# Side-chain replacements in a minibinder against SecB

The target is the protein-export protein SecB from Thiomicrospira.

Target sequence: MSEEKRFLINKIYVKNVSFEAPNSPAMFAVEFKPKMDVNLNVESYNLENDIYHVMVRVTVTVKIDDKTAFLCEVDQAGVFTIANFEQAELGYMLGSQCPNILFPFARETVSDLVVRGGFPQLLLEPVNFDALYANHVQQKQAQGQQSEDASRSTVQNEIG

Starting binder: MKELEELLKNFYEKAEKFLRQIIDNADKYDEEKLEINLRPFRMFVIEYVDYFIKILEEELEKQ

All structures and binding outcomes here are computed predictions, and none is measured experimentally.

## F52I

F52I is predicted to weaken binding relative to the starting design, which remains the baseline. Neither side chain at this helix 2 position keeps contact with the target. The effect may be indirect, since in helix 1 binder K14 loses its hydrogen bond to target N100, and binder F18 stops packing there.

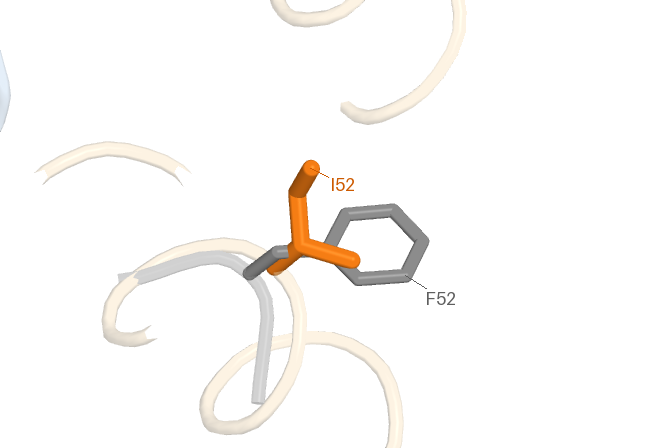
F52I, with the old side chain gray and the new one orange; target residues, blue in the close-ups, are too distant to appear here. In every panel, a dashed line is a polar contact in that particular model; the description keeps to bonds found in a majority of the models.

## I36L/Y48I/Y51P

This helix 2 mutant is expected to reduce affinity sharply and is dropped. It has no reliable docking position. In the baseline, binder I36 lies against target I9, K11 and I12, both tyrosines rest on target P126, and binder Y51 hydrogen-bonds to target E125. Proline may disrupt the helix, although no replacement is isolated.

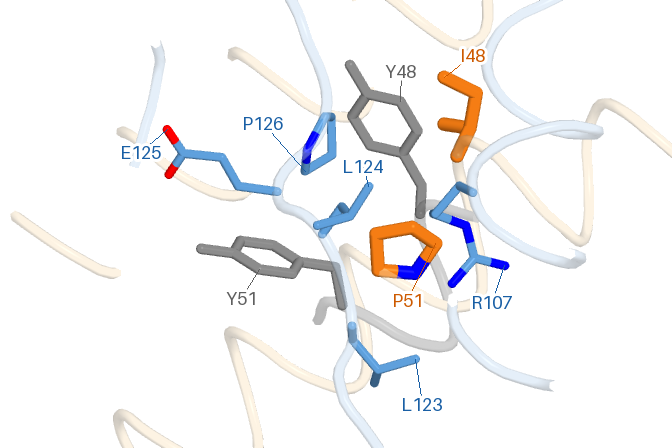
Y51P and Y48I laid onto the baseline pose, near target R107 and L123 to P126.

## K14N/F18M/Q21L

Together these helix 1 replacements are predicted to strengthen binding, giving a new baseline. Binder N14 keeps the hydrogen bond to target N100 but gives up lysine's bond to the target V127 backbone. Binder M18 only grazes the target, where phenylalanine packed against target N100 and I101, and binder F44 now meets target N100. Binder L21 trades a hydrogen bond with target Q97 for packing on target M93, while staying on target F7. Leucine plausibly suits these nonpolar neighbors, but the credit is shared.

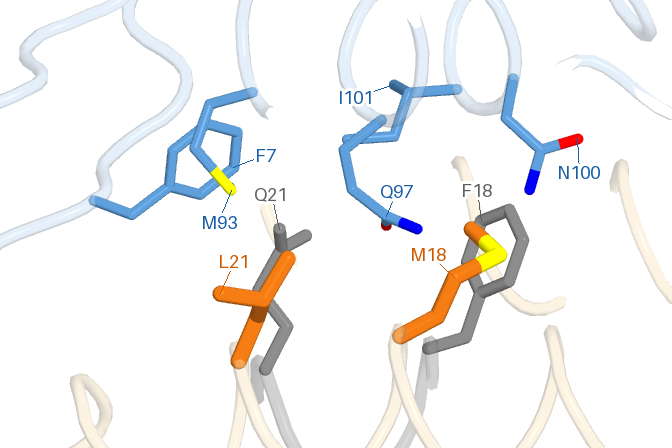
Q21L and F18M with target F7, M93, Q97, N100 and I101.

## N14D/K17A/N25F/N37D

Binding is predicted to weaken greatly with this mutant, so the baseline stands. No dependable complex forms in the model. Baseline N14, N25 and N37 hydrogen-bond to target N100 and the backbones of target F7 and I9, respectively, while binder K17 engages target Y92 and D130. None of the new side chains normally donates a hydrogen bond, which may explain the loss.

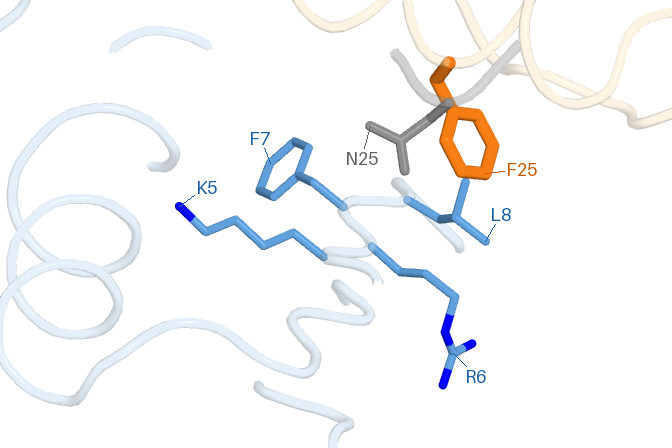
N25F laid onto the baseline pose, beside target K5 to L8.

## P40A

P40A is expected to leave affinity about the same and is not adopted. In helix 2, proline touches target I9, I101 and F105, whereas alanine reaches only F105. Alanine's greater preference for helices may offset the lost packing.

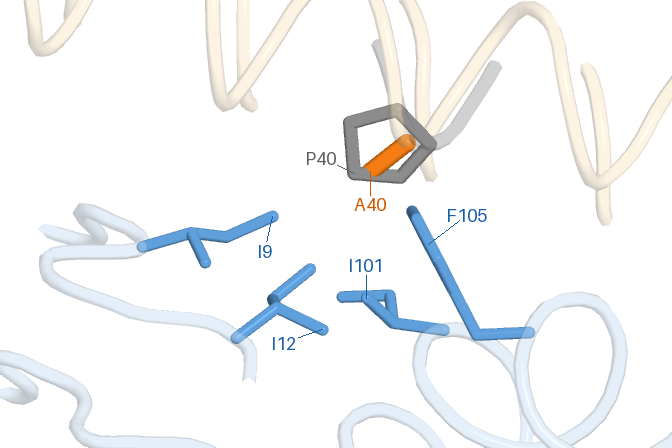
P40A with target I9, I12, I101 and F105.

## R20W/K33P/N37I/E47Y

These replacements are expected to reduce affinity greatly and are discarded. The binder's placement becomes uncertain. Baseline R20 has no lasting target contact, but in helix 2, K33 touches target N10, N37 bonds to the target I9 backbone, and E47 lies against target F103, P104, R107 and P126. A helical proline, a lost hydrogen bond or a bulky ring could each be responsible.

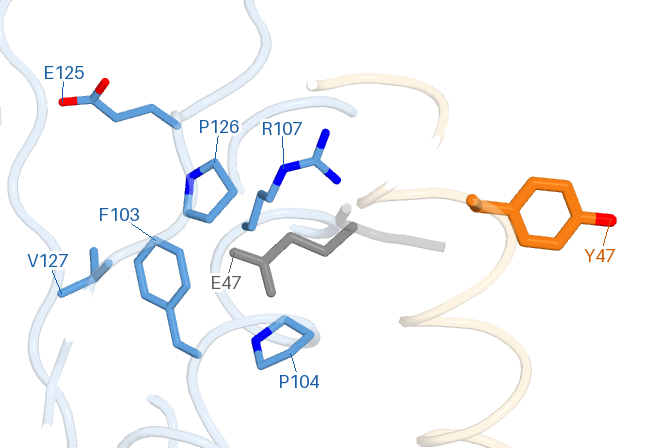
E47Y laid onto the baseline pose, near target F103, P104, R107 and E125 to V127.

## K17L/I36L/P40A/E47M

This combination is expected to enhance affinity and becomes the baseline. Binder L17 packs against target Y92 and Q97, giving up lysine's hydrogen bond to Y92 and salt bridge to target D130. Binder L36 keeps isoleucine's partners, and A40 again touches only target F105. Binder M47 occupies glutamate's site among target F103, P104, R107 and P126, where an uncharged chain may better suit the rings.

Elsewhere, binder N14 gains a hydrogen bond to target D130, and binder K54 leaves target L123 for a salt bridge with target E125. The gain cannot be assigned to one replacement.

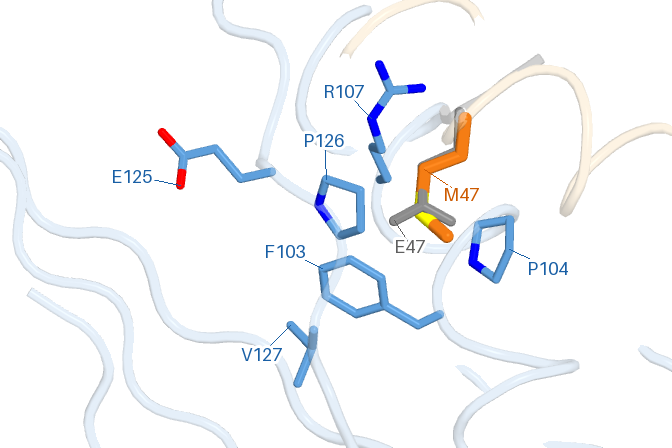
E47M with target F103, P104, R107 and E125 to V127.

## Y29I

No real change in binding is predicted for Y29I, and the baseline keeps tyrosine. Both side chains pack against target L8 from the loop between the binder's helices, suggesting that this contact needs no aromatic ring. Binder K28, R39 and D50 lose packing on target R6, F105 and R107, respectively, at little apparent cost.

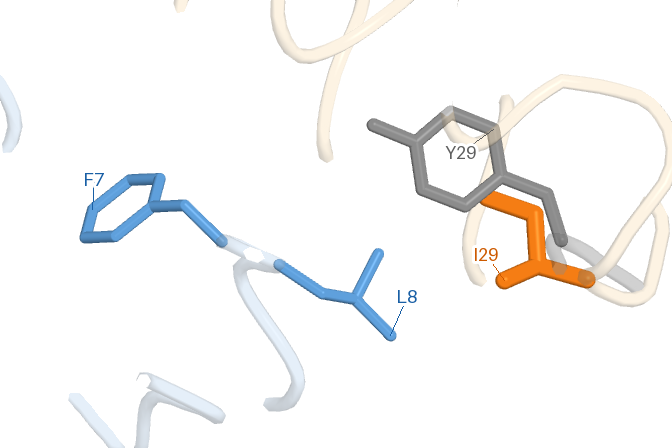
Y29I beside target F7 and L8.

## I55L

With I55L, predicted affinity is essentially unchanged, so the baseline stays. This conservative swap lies in helix 2, where neither side chain holds a target contact.

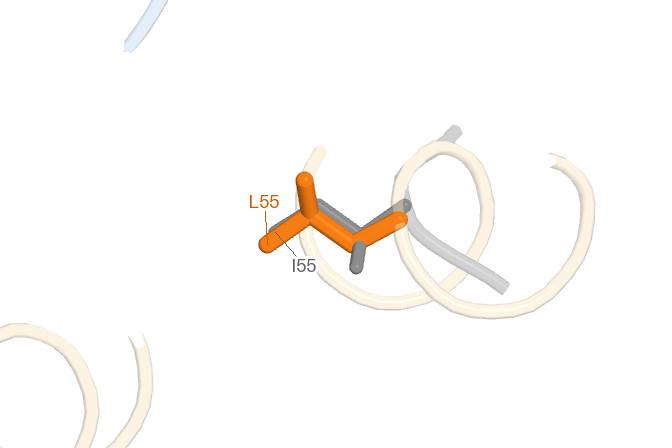
I55L, with no target residue near enough to be drawn.

## N37I/M43F/Y48V

This helix 2 mutant is predicted to weaken binding severely and is set aside. Binder I37 still packs against target I9 but cannot hydrogen-bond to its backbone. Binder F43 keeps methionine's partners, target P104, F105 and E108, while the shorter V48 no longer reaches target P126. Binder N14 also loses its bond to target D130. The missing contacts are plausible causes, though their shares are unknown.

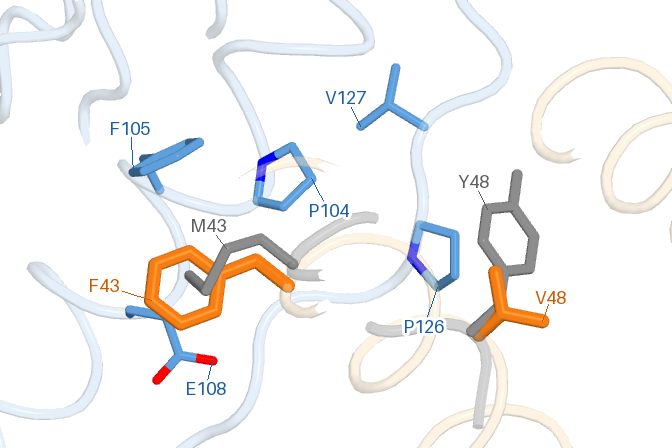
M43F and Y48V with target P104, F105, E108, P126 and V127.

## Y29M

Y29M is predicted to strengthen binding and is carried into the baseline. Methionine packs against target L8, as tyrosine and isoleucine do, and binder K33 gains a hydrogen bond to target N10. Binder R39 and D50 lose packing, as in Y29I. A flexible, unbranched chain may let the loop settle better, but the L8 contact alone does not explain the difference.

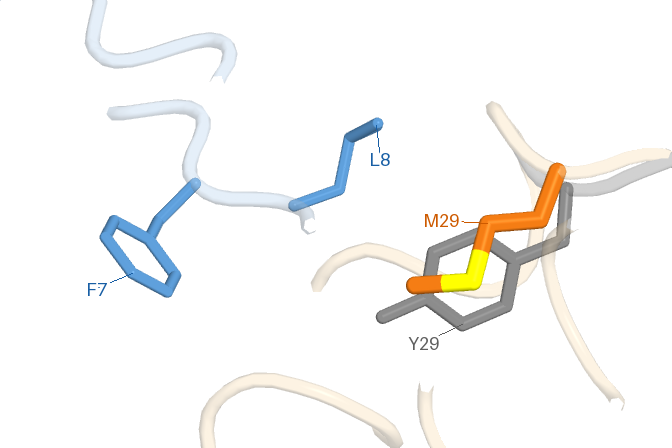
Y29M beside target F7 and L8.

## N37K

A large reduction in affinity is expected from N37K, so asparagine stays. The longer lysine spreads across target F7, L8 and I9, and its backbone hydrogen bond shifts from I9 to F7. Binder K33 loses its bond to target N10, and binder F44 leaves target N100. This single replacement suggests that a short amide fits the target strand particularly well, consistent with the poor predictions for mutants containing N37D or N37I.

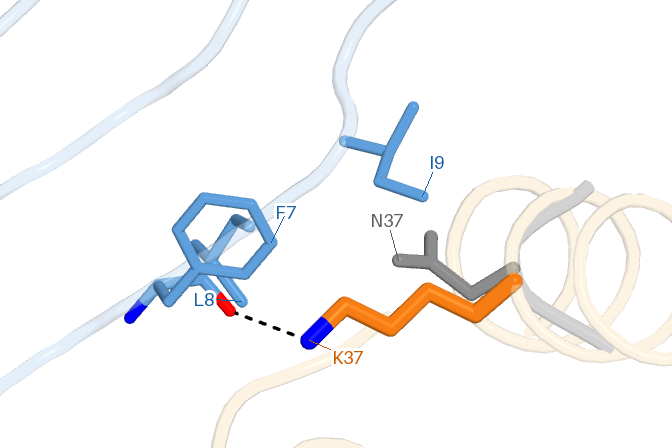
N37K along target F7, L8 and I9.

## L21E/D24E/Y51F

This mutant is expected to reduce affinity and is not kept. In helix 1, E21 retains leucine's contact with target F7 and adds a bond to its backbone and packing on target R6. Binder E24 approaches the like-charged target E4, whereas aspartate had no steady partner. In helix 2, F51 stays on target P126 but exchanges target E125 for N128. Binder N14 switches from target N100 and D130 to Y92. Repulsion and this rearrangement may outweigh the new contacts.

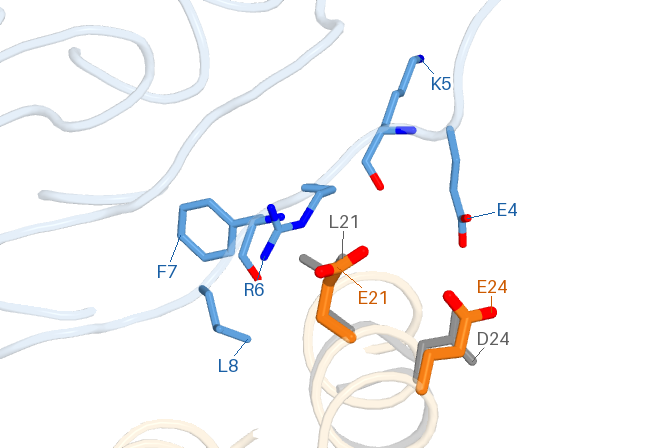
L21E and D24E beside target E4 to L8, with the old binder laid onto the new pose.

## N14F/R39I/F44V/Y48H

Much weaker binding is predicted for these replacements, and the baseline holds. Binder F14 packs against target Q97, N100 and I101 but sacrifices asparagine's hydrogen bonds. Binder I39 sits more firmly on target F105 than arginine does, V44 largely loses phenylalanine's hold on target N100 and P104, and H48 stays on target P126. Binder N25 and M29 also lose packing on the target strand, suggesting a broader shift in the binder's seating.

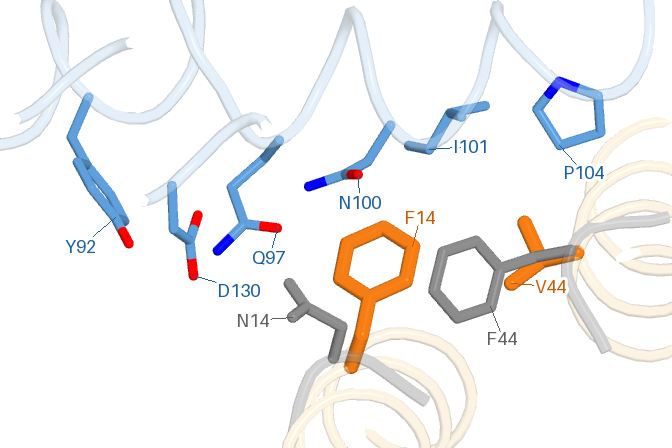
N14F and F44V with target Y92, Q97, N100, I101, P104 and D130.

## N14S/D27G/L34R

Affinity is expected to hold roughly steady in this mutant, which is not adopted. Binder S14 keeps the hydrogen bond to target N100 but not to D130. Binder positions 27 and 34 have no stable target contact before or after. Binder K33 loses its bond to target N10, while binder K28 gains a salt bridge to target E4 and L17 and L21 add packing, so the changes may balance.

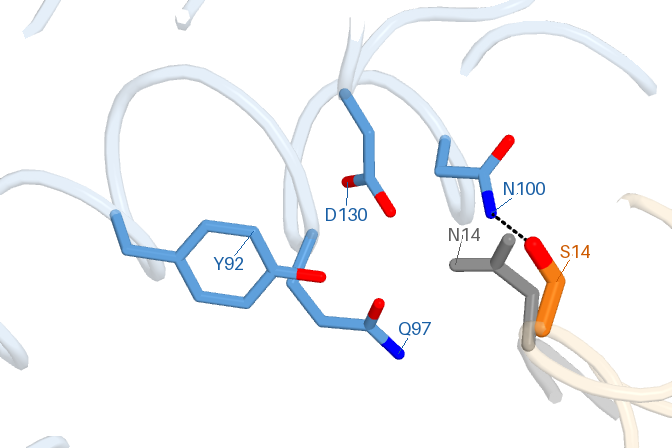
N14S with target Y92, Q97, N100 and D130.

## N10R/Y51I/K54R

This set is predicted to weaken binding, leaving the baseline in place. Binder R10 in helix 1, like the asparagine before it, only brushes the target near N128. Binder R54 preserves lysine's salt bridge to target E125. Binder I51 touches target P126 but loses tyrosine's packing on E125, a plausible but unisolated cause.

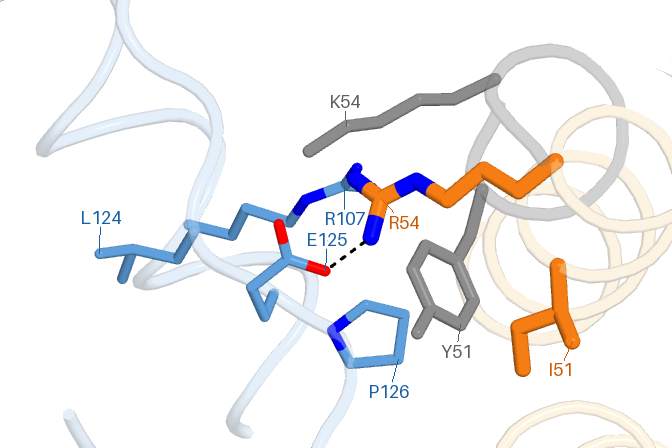
Y51I and K54R with target R107 and L124 to P126.

## The resulting design

The best design carries K14N/K17L/F18M/Q21L/Y29M/I36L/P40A/E47M. It is predicted to bind far more strongly than the start, with a confidently modelled interface.

Final binder: MKELEELLKNFYENAELMLRLIIDNADKMDEEKLELNLRAFRMFVIMYVDYFIKILEEELEKQ

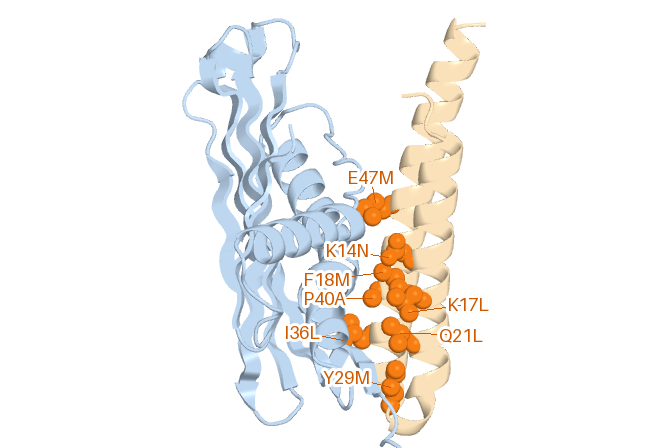
The final complex, with the target pale blue, the binder pale orange and side chains that differ from the start as orange spheres.

## What SecB wants from a binder

Along the target strand, the predictions favor asparagine at binder positions 25 and 37, bonded to the backbones of target F7 and I9. Evidence is strongest for position 37. Nonpolar side chains surround these anchors: binder L21 on target F7, M29 on target L8, and L36 on target I9, K11 and I12.

Against the target helices, they favor a small polar residue at binder position 14, bonded to target N100, with leucine at 17 against target Q97. Binder A40, M43, F44 and M47 give nonpolar cover around target F103 to F105. On the adjoining target loop, binder Y48 and Y51 rest on P126, flanked by salt bridges from binder D50 to target R107 and binder K54 to target E125.

The predictions argue against replacing binder N37 or putting isoleucine at 52, despite its distance from the target. More tentatively, since the evidence comes from combined replacements, they disfavor new prolines in helix 2, smaller aliphatic residues at binder positions 44, 48 and 51, and an acidic side chain reaching toward target E4.